The target is a bacterial plasmid replication protein containing a RepL domain, with this sequence: MKRLTKTAVSDKIEANKDKIYRISDPIQLAEIFFPAKNAHQKRAAFLAILFEIKNAKDQKLDTTDHISKEYVLGQSSVTKARIKMSRIGLIRKRNGYWIFSSVFGKTLKNLITKIDAYQMPAQTDQEKKRERFYIEMAKNMN

The starting design is a 66-residue minibinder: HLTKEEKKKIIKNLKYLIKKFKGFIEQLKKDAEEKGEEPDKDKIRFYKVLIKIANKEIENLEKMLQ

A model of the two together, with the target as the first chain:
Amino acid sequence: MKRLTKTAVSDKIEANKDKIYRISDPIQLAEIFFPAKNAHQKRAAFLAILFEIKNAKDQKLDTTDHISKEYVLGQSSVTKARIKMSRIGLIRKRNGYWIFSSVFGKTLKNLITKIDAYQMPAQTDQEKKRERFYIEMAKNMN
Amino acid sequence: HLTKEEKKKIIKNLKYLIKKFKGFIEQLKKDAEEKGEEPDKDKIRFYKVLIKIANKEIENLEKMLQ
């Protein structure tokens, strides 16, 4: 049995808080996507749009037109946030409804995999071939 | 599907967050007053939107518990 240290107890508490503290994950995303110091309305619009889709029946939101008035946000901030969220693949309009999109998550997972592979020595024949291919491609880029 | 106990824990955490966000708003007003400035209205609005979302989540969870 591993002996819990003060740090291990803190990590255990933080892990439980993370499971319960789900609202904090979208806040961090809002800061990443809208990093300007004064982008508070766009960050708020981002969070409101995410919540409205999550809360809609079947997670299908028929309009975002109410969000400016309901959350007391500038219409341009709501529109700009929605456009950016769609462009990066967090949401999309399908069959007249705004829905969540997995495009951004899939793209980010692929980038993380590529970054990890770049940092680690190639370990399989397939990985060695892939690494050599990308090295040669980088040399030949126009 | 969340269990009944998980829903209660989430409600408790959301109520704690609302209290913290209200405290952040009051601190922003206090800091601005001490400097003789207007508070940052957009940052206050950001926290008010978070409070609104948290209250809506609590309402949804409480309905599921009834």

The binder's second helix lies along the target helix that carries His40, Ala44, Leu47 and Phe51, and also meets target Glu70 to Leu73. Its first helix touches a target loop at Ile20 and Tyr21. All structures and effects on binding are computed, and none has been tested experimentally. Replacements are always in the binder, and each design is compared with the reference, the best sequence up to that point.

The first design changes Phe24 to Val, Phe46 to Tyr and Asn60 to Ile, and is predicted to boost binding. Tyr46 keeps the old ring's contacts with target Arg43, Ala44 and Leu47 and adds His40. Ile60 trades a hydrogen bond to target Asn55 for packing against Phe51 and Asn55, while Val24, in the first helix, reaches target Leu4. As the binder shifts, its Lys52 gains a salt bridge to target Glu70. Broader packing plausibly helps, though no single replacement can take the credit. This design becomes the reference.

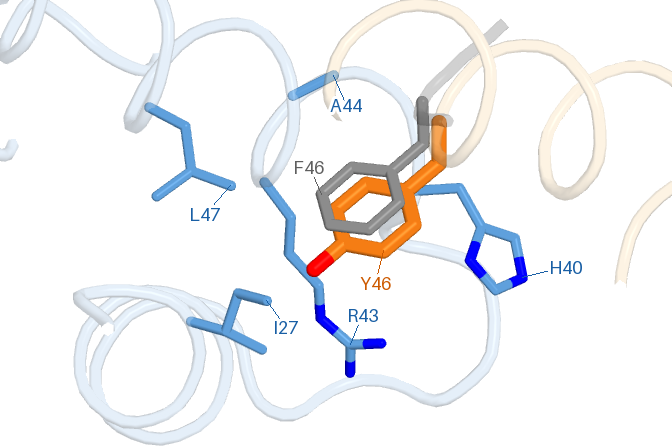
Phe46 to Tyr is shown with target His40, Arg43, Ala44 and Leu47, the old side chain in gray, the new in orange and the target in blue. Only one of the repeated predictions is pictured each time, with dashes for its possible hydrogen bonds; the text follows the consensus of the predictions, so the two can differ.

Changing Lys43 to Asn and Tyr46 to Gln gives a design that scores far below the reference. Asn43 still rests against target His40. Gln46 forms hydrogen bonds to target His40 and Arg43 but leaves Ala44 and Leu47, suggesting that polar bonds cannot replace a ring covering this nonpolar patch.

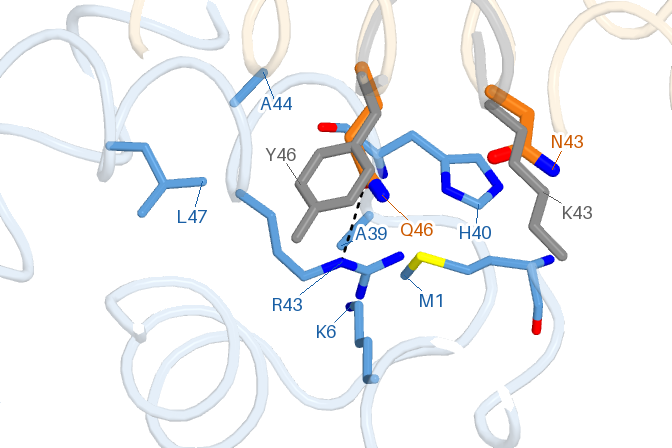
Tyr46 to Gln and Lys43 to Asn appear with target His40, Arg43, Ala44 and Leu47.

With Leu2 to Gln, Tyr46 to Asp and Ile60 to Asn, the design ranks much lower. It has no reliable placement on the target, so its contacts are unknown. Leu2, in the binder's opening loop, only grazes target Lys19 in the reference, which makes the lost ring at 46 and hydrophobic side chain at 60 the likelier causes.

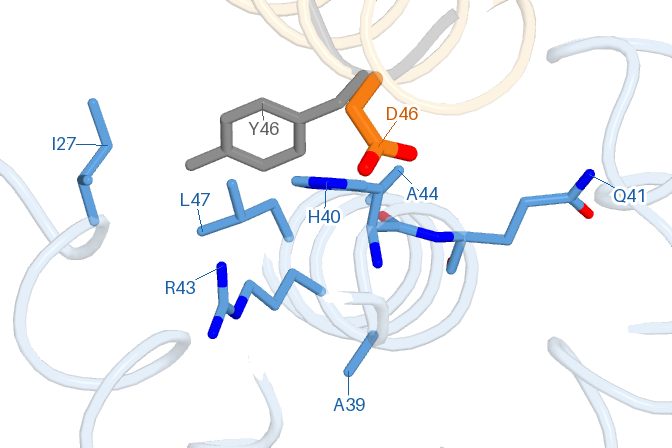
Tyr46 to Asp is laid onto the reference pose near target Arg43, Ala44 and Leu47.

A design combining Leu28 to Gln, Lys52 to Leu and Glu57 to Gln underperforms in silico. Leu52 keeps target Tyr71 but cannot form the salt bridge to Glu70. Gln57 gives up a salt bridge to target Lys54 and instead bonds to the backbone of Ile20. Position 28 has no lasting target contact in either form. The lost charge pairs may account for the decline.

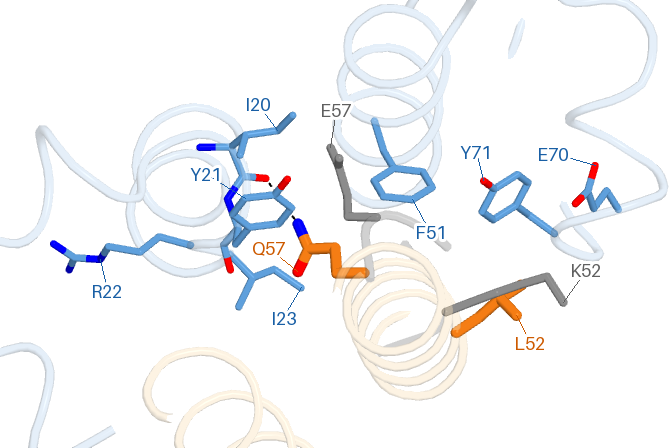
Glu57 to Gln and Lys52 to Leu are drawn with target Ile20, Phe51, Glu70 and Tyr71.

Together, Gln27 to Leu and Lys56 to His are expected to reduce affinity. Position 27 stays off the interface. Lys56 lies against target Phe51 and Tyr71 and pairs with Glu70, whereas His56 retains only Phe51. Shorter and mostly uncharged, histidine probably cannot serve both the rings and the acid.

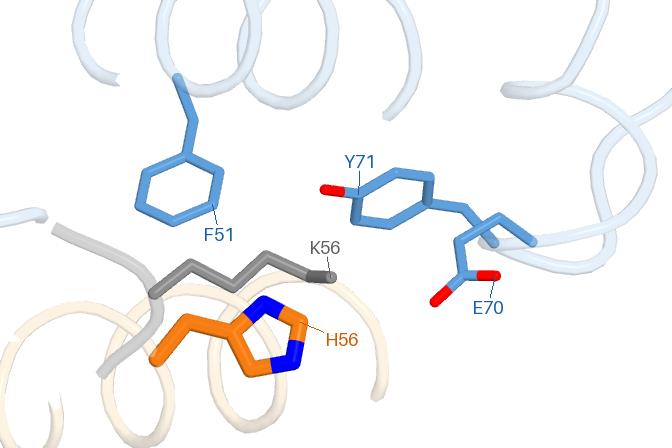
Lys56 to His is shown beside target Phe51, Glu70 and Tyr71.

The design with Leu2 to Ala and Arg45 to His ranks level with the reference. Arg45 lies against target Val72 and Leu73; His45 keeps Val72 and forms hydrogen bonds to the backbone of Tyr71 and Val72. Ala2 makes no lasting contact, and binder Asp42 loses its hydrogen bond to target Gln41. Gains and losses may cancel, and the reference stands.

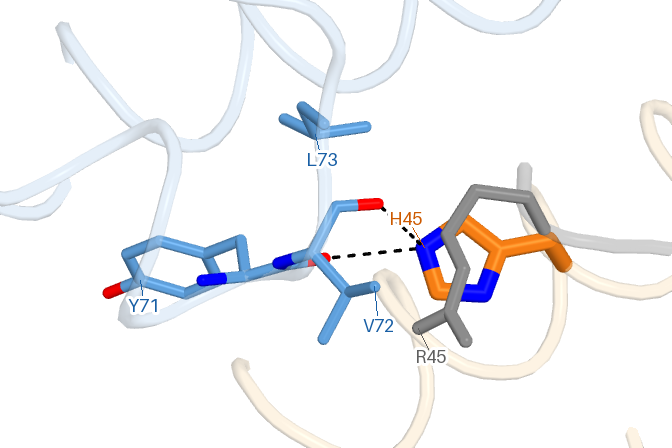
Arg45 to His appears with target Tyr71, Val72 and Leu73.

Phe21 to Ala, Leu50 to Glu and Ile53 to Phe are jointly predicted to diminish binding sharply. No dependable complex emerges. In the reference, binder Leu50 meets target Ile27, binder Ile53 meets target Leu47 and Phe51, and binder Phe21 only brushes the target. A charge or a bulky ring could each disrupt this hydrophobic center.

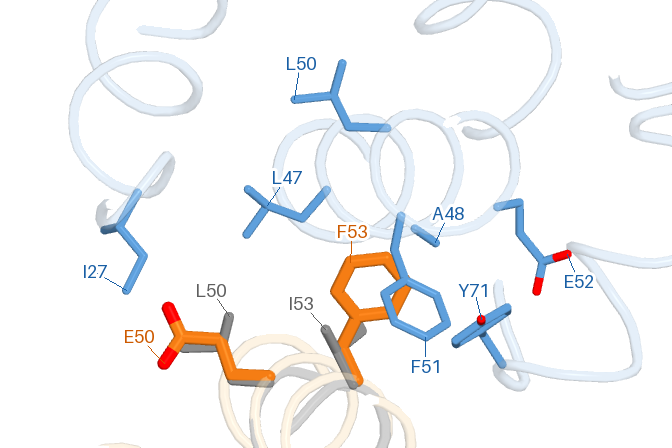
Ile53 to Phe and Leu50 to Glu are overlaid on the reference pose with target Ile27, Leu47 and Phe51.

Carrying Lys9 to Asp, Asp42 to Leu and Glu57 to Arg, the next design scores below the reference. Position 9 loses a faint contact with target Asn16. Leu42 bonds to target Gln41 through its own backbone but no longer touches His40. Arg57 stays on target Phe51 without the salt bridge to Lys54, whose positive charge may repel it.

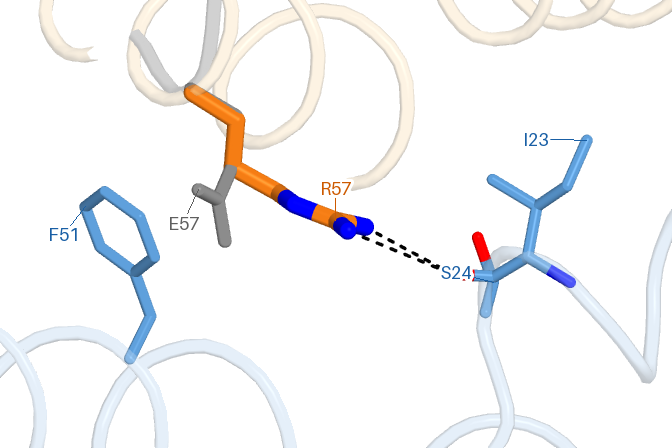
Glu57 to Arg is shown near target Ile23, Ser24 and Phe51, with the old binder laid onto the new pose.

Pairing Asp42 to Tyr with Tyr46 to Arg yields a design that underperforms heavily in silico. Its position on the target is uncertain. The replacements remove the aspartate that bonds to target Gln41 and the ring that covers Ala44 and Leu47, and a positive charge near target Arg43 could add to the cost.

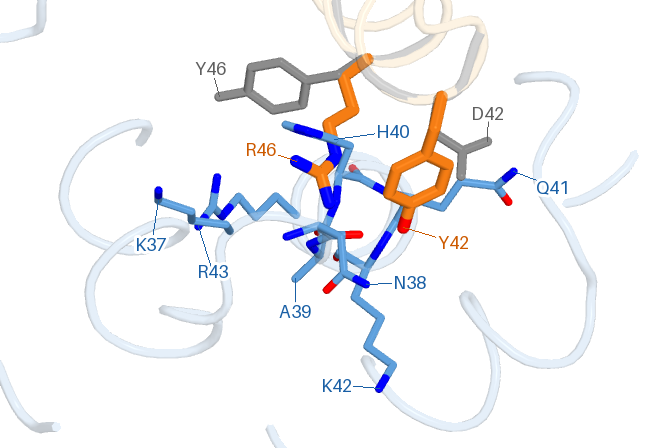
Tyr46 to Arg and Asp42 to Tyr are placed on the reference pose beside target His40, Gln41 and Arg43.

Ile10 to Arg and Gln27 to Asn leave predicted binding about unchanged. Position 10 moves from target Ile23 to Arg22, and position 27 remains without a steady partner. These first-helix sites seem tolerant, but neither replacement is kept.

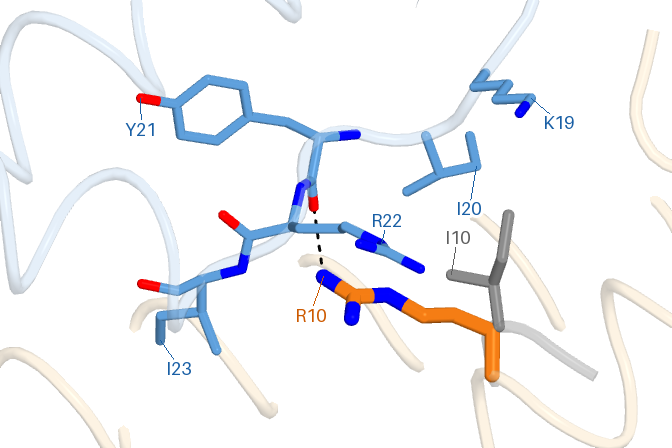
Ile10 to Arg is drawn with target Lys19 through Ile23.

Asp42 to His with Glu57 to Ile is expected to reduce affinity greatly. The modeled complex is too uncertain to read contacts from. In the reference, these acids bond to target Gln41 and Lys54 near opposite ends of the interface, so removing both may loosen the helix.

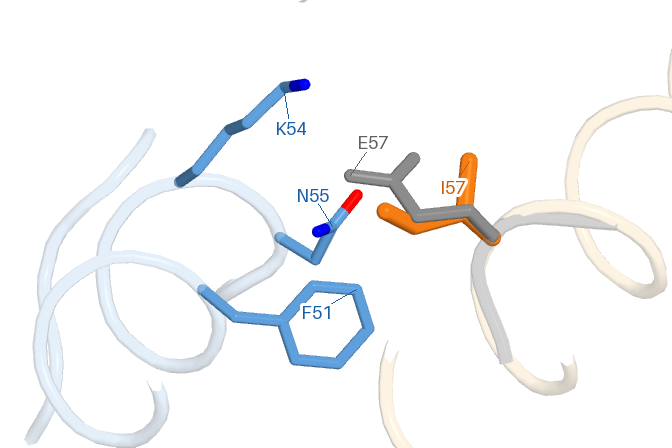
Glu57 to Ile is laid onto the reference pose with target Phe51, Lys54 and Asn55.

A design with Lys43 to Glu and Arg45 to Gln outperforms the reference in silico. Glu43 touches target His40, as lysine does. Gln45 keeps target Val72, releases Leu73 and bonds to the backbone of Tyr71, while binder Leu50 gains target Ile23. Since His45 also bonds to that backbone without a net benefit, the bond alone is a weak explanation. A more negative surface near target His40 and Arg43 may contribute. Both replacements pass into the new reference.

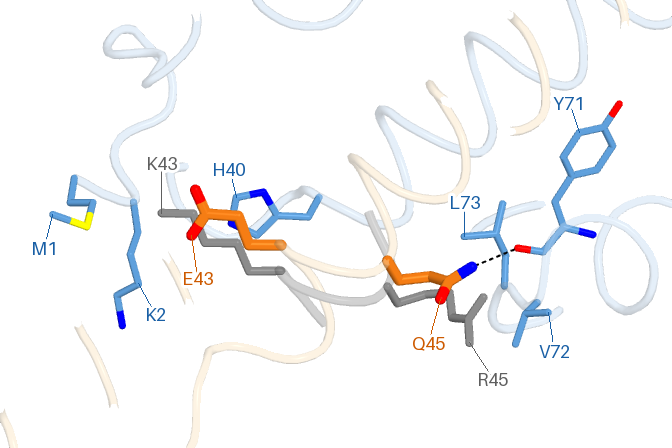
Arg45 to Gln and Lys43 to Glu appear with target His40, Tyr71, Val72 and Leu73.

Changing Val24 to Phe and Ile53 to Leu scores about the same as this reference. Val24 has no steady contact by now, and Phe24 merely skims target Val9. Leu53 keeps target Leu47 and Phe51, exchanging Ile23 for Ala48 and Tyr71. Either aliphatic shape appears to fit, and the reference is retained.

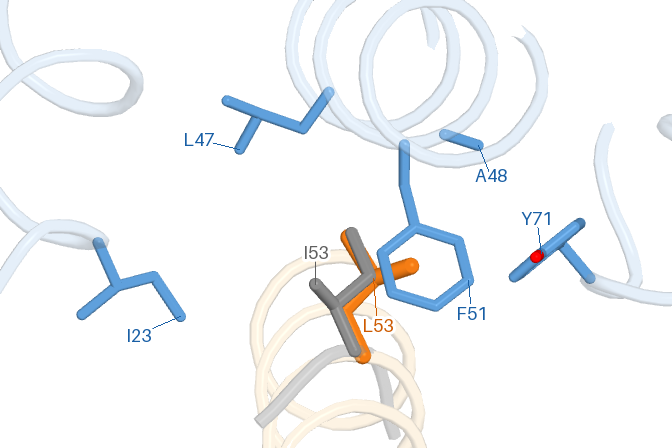
Ile53 to Leu is shown among target Ile23, Leu47, Ala48, Phe51 and Tyr71.

The combination of Leu2 to Ala, Glu43 to Leu and Ile53 to Phe ranks far lower. Ala2 loses target Ile20, and Leu43 stays on target His40 without a charge. Phe53 holds target Phe51 but loses Ile23 and Leu47, and the salt bridge from binder Lys56 to target Glu70 breaks. The ring may be too bulky to seat the helix, although its effect is not isolated.

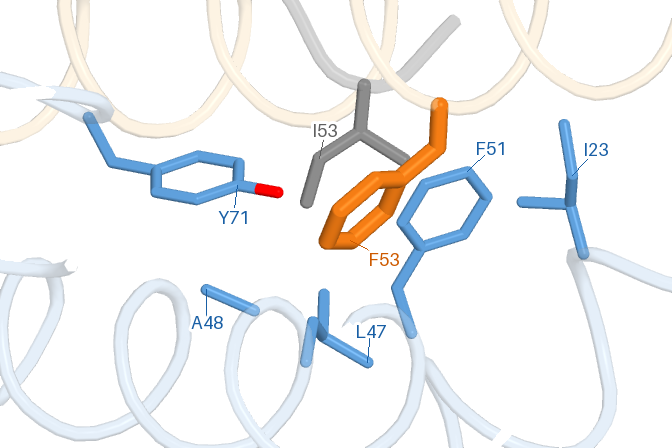
Ile53 to Phe is drawn with target Ile23, Leu47 and Phe51.

Asp31 to Ser and Glu43 to Asp are predicted to diminish binding. Position 31 lies off the interface, and Asp43 still meets target His40. However, binder Gln45 loses target Val72 and binder Leu50 loses target Ile23. With the charge at 43 preserved, glutamate's extra reach may be what matters.

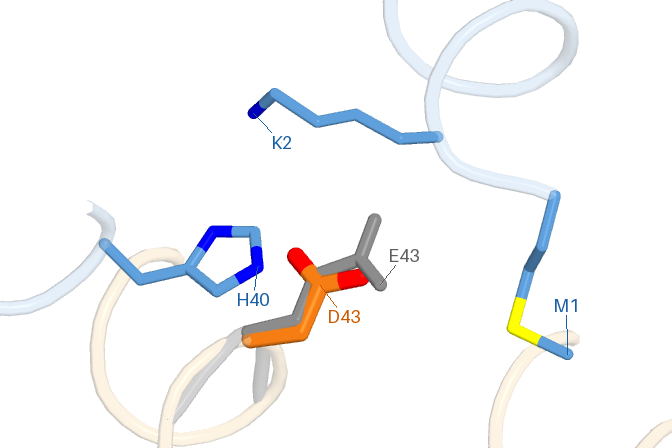
Glu43 to Asp appears beside target Met1, Lys2 and His40.

With Tyr46 to Asn and Lys52 to Glu, the design scores far below the reference. It cannot be placed with confidence. The small amide presumably leaves target Ala44 and Leu47 uncovered, while binder Glu52 would face target Glu70 with a like charge.

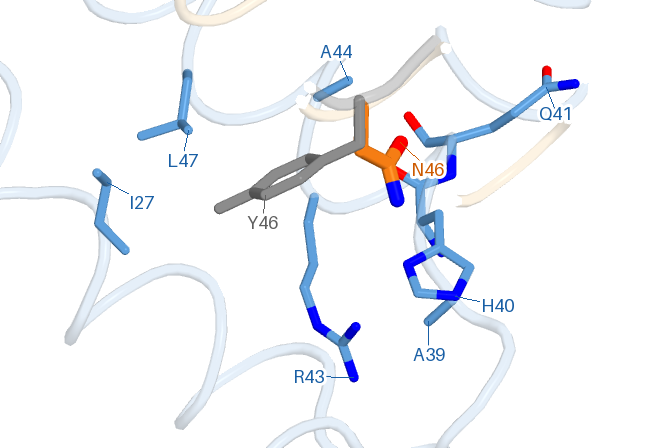
Tyr46 to Asn is overlaid on the reference pose near target Arg43, Ala44 and Leu47.

The best design overall carries Phe24 to Val, Lys43 to Glu, Arg45 to Gln, Phe46 to Tyr and Asn60 to Ile. It ranks higher than the start, and its interface is predicted with confidence. Its sequence is: HLTKEEKKKIIKNLKYLIKKFKGVIEQLKKDAEEKGEEPDKDEIQYYKVLIKIANKEIEILEKMLQ

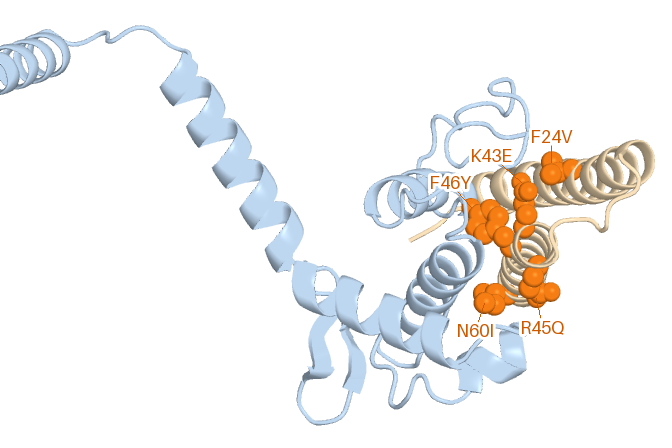
The whole complex is shown with the target in pale blue, the binder in pale orange and side chains that differ from the start as orange spheres.

Against this target, the predictions favor an interface carried by the binder's second helix. Position 46 suits an aromatic ring over target Arg43, Ala44 and Leu47. Binder Val49, Leu50 and Ile or Leu at 53 form the hydrophobic center, and Ile60 extends it to target Phe51 and Asn55. Around that center, the favored binder residues are Lys52 and Lys56 paired with target Glu70, Asp42 at target Gln41, Glu43 at target His40, Gln45 at the backbone of target Tyr71, and Glu57 beside target Phe51. First-helix positions 10, 24 and 27 appear more forgiving.

Because the replacements come in groups, individual preferences remain inferences. On that footing, the predictions argue against nonaromatic polar or charged residues at 46, a charge at 50, phenylalanine at 53, a shorter acid at 43, and removal of the lysines at 52 and 56 or the acids at 42 and 57.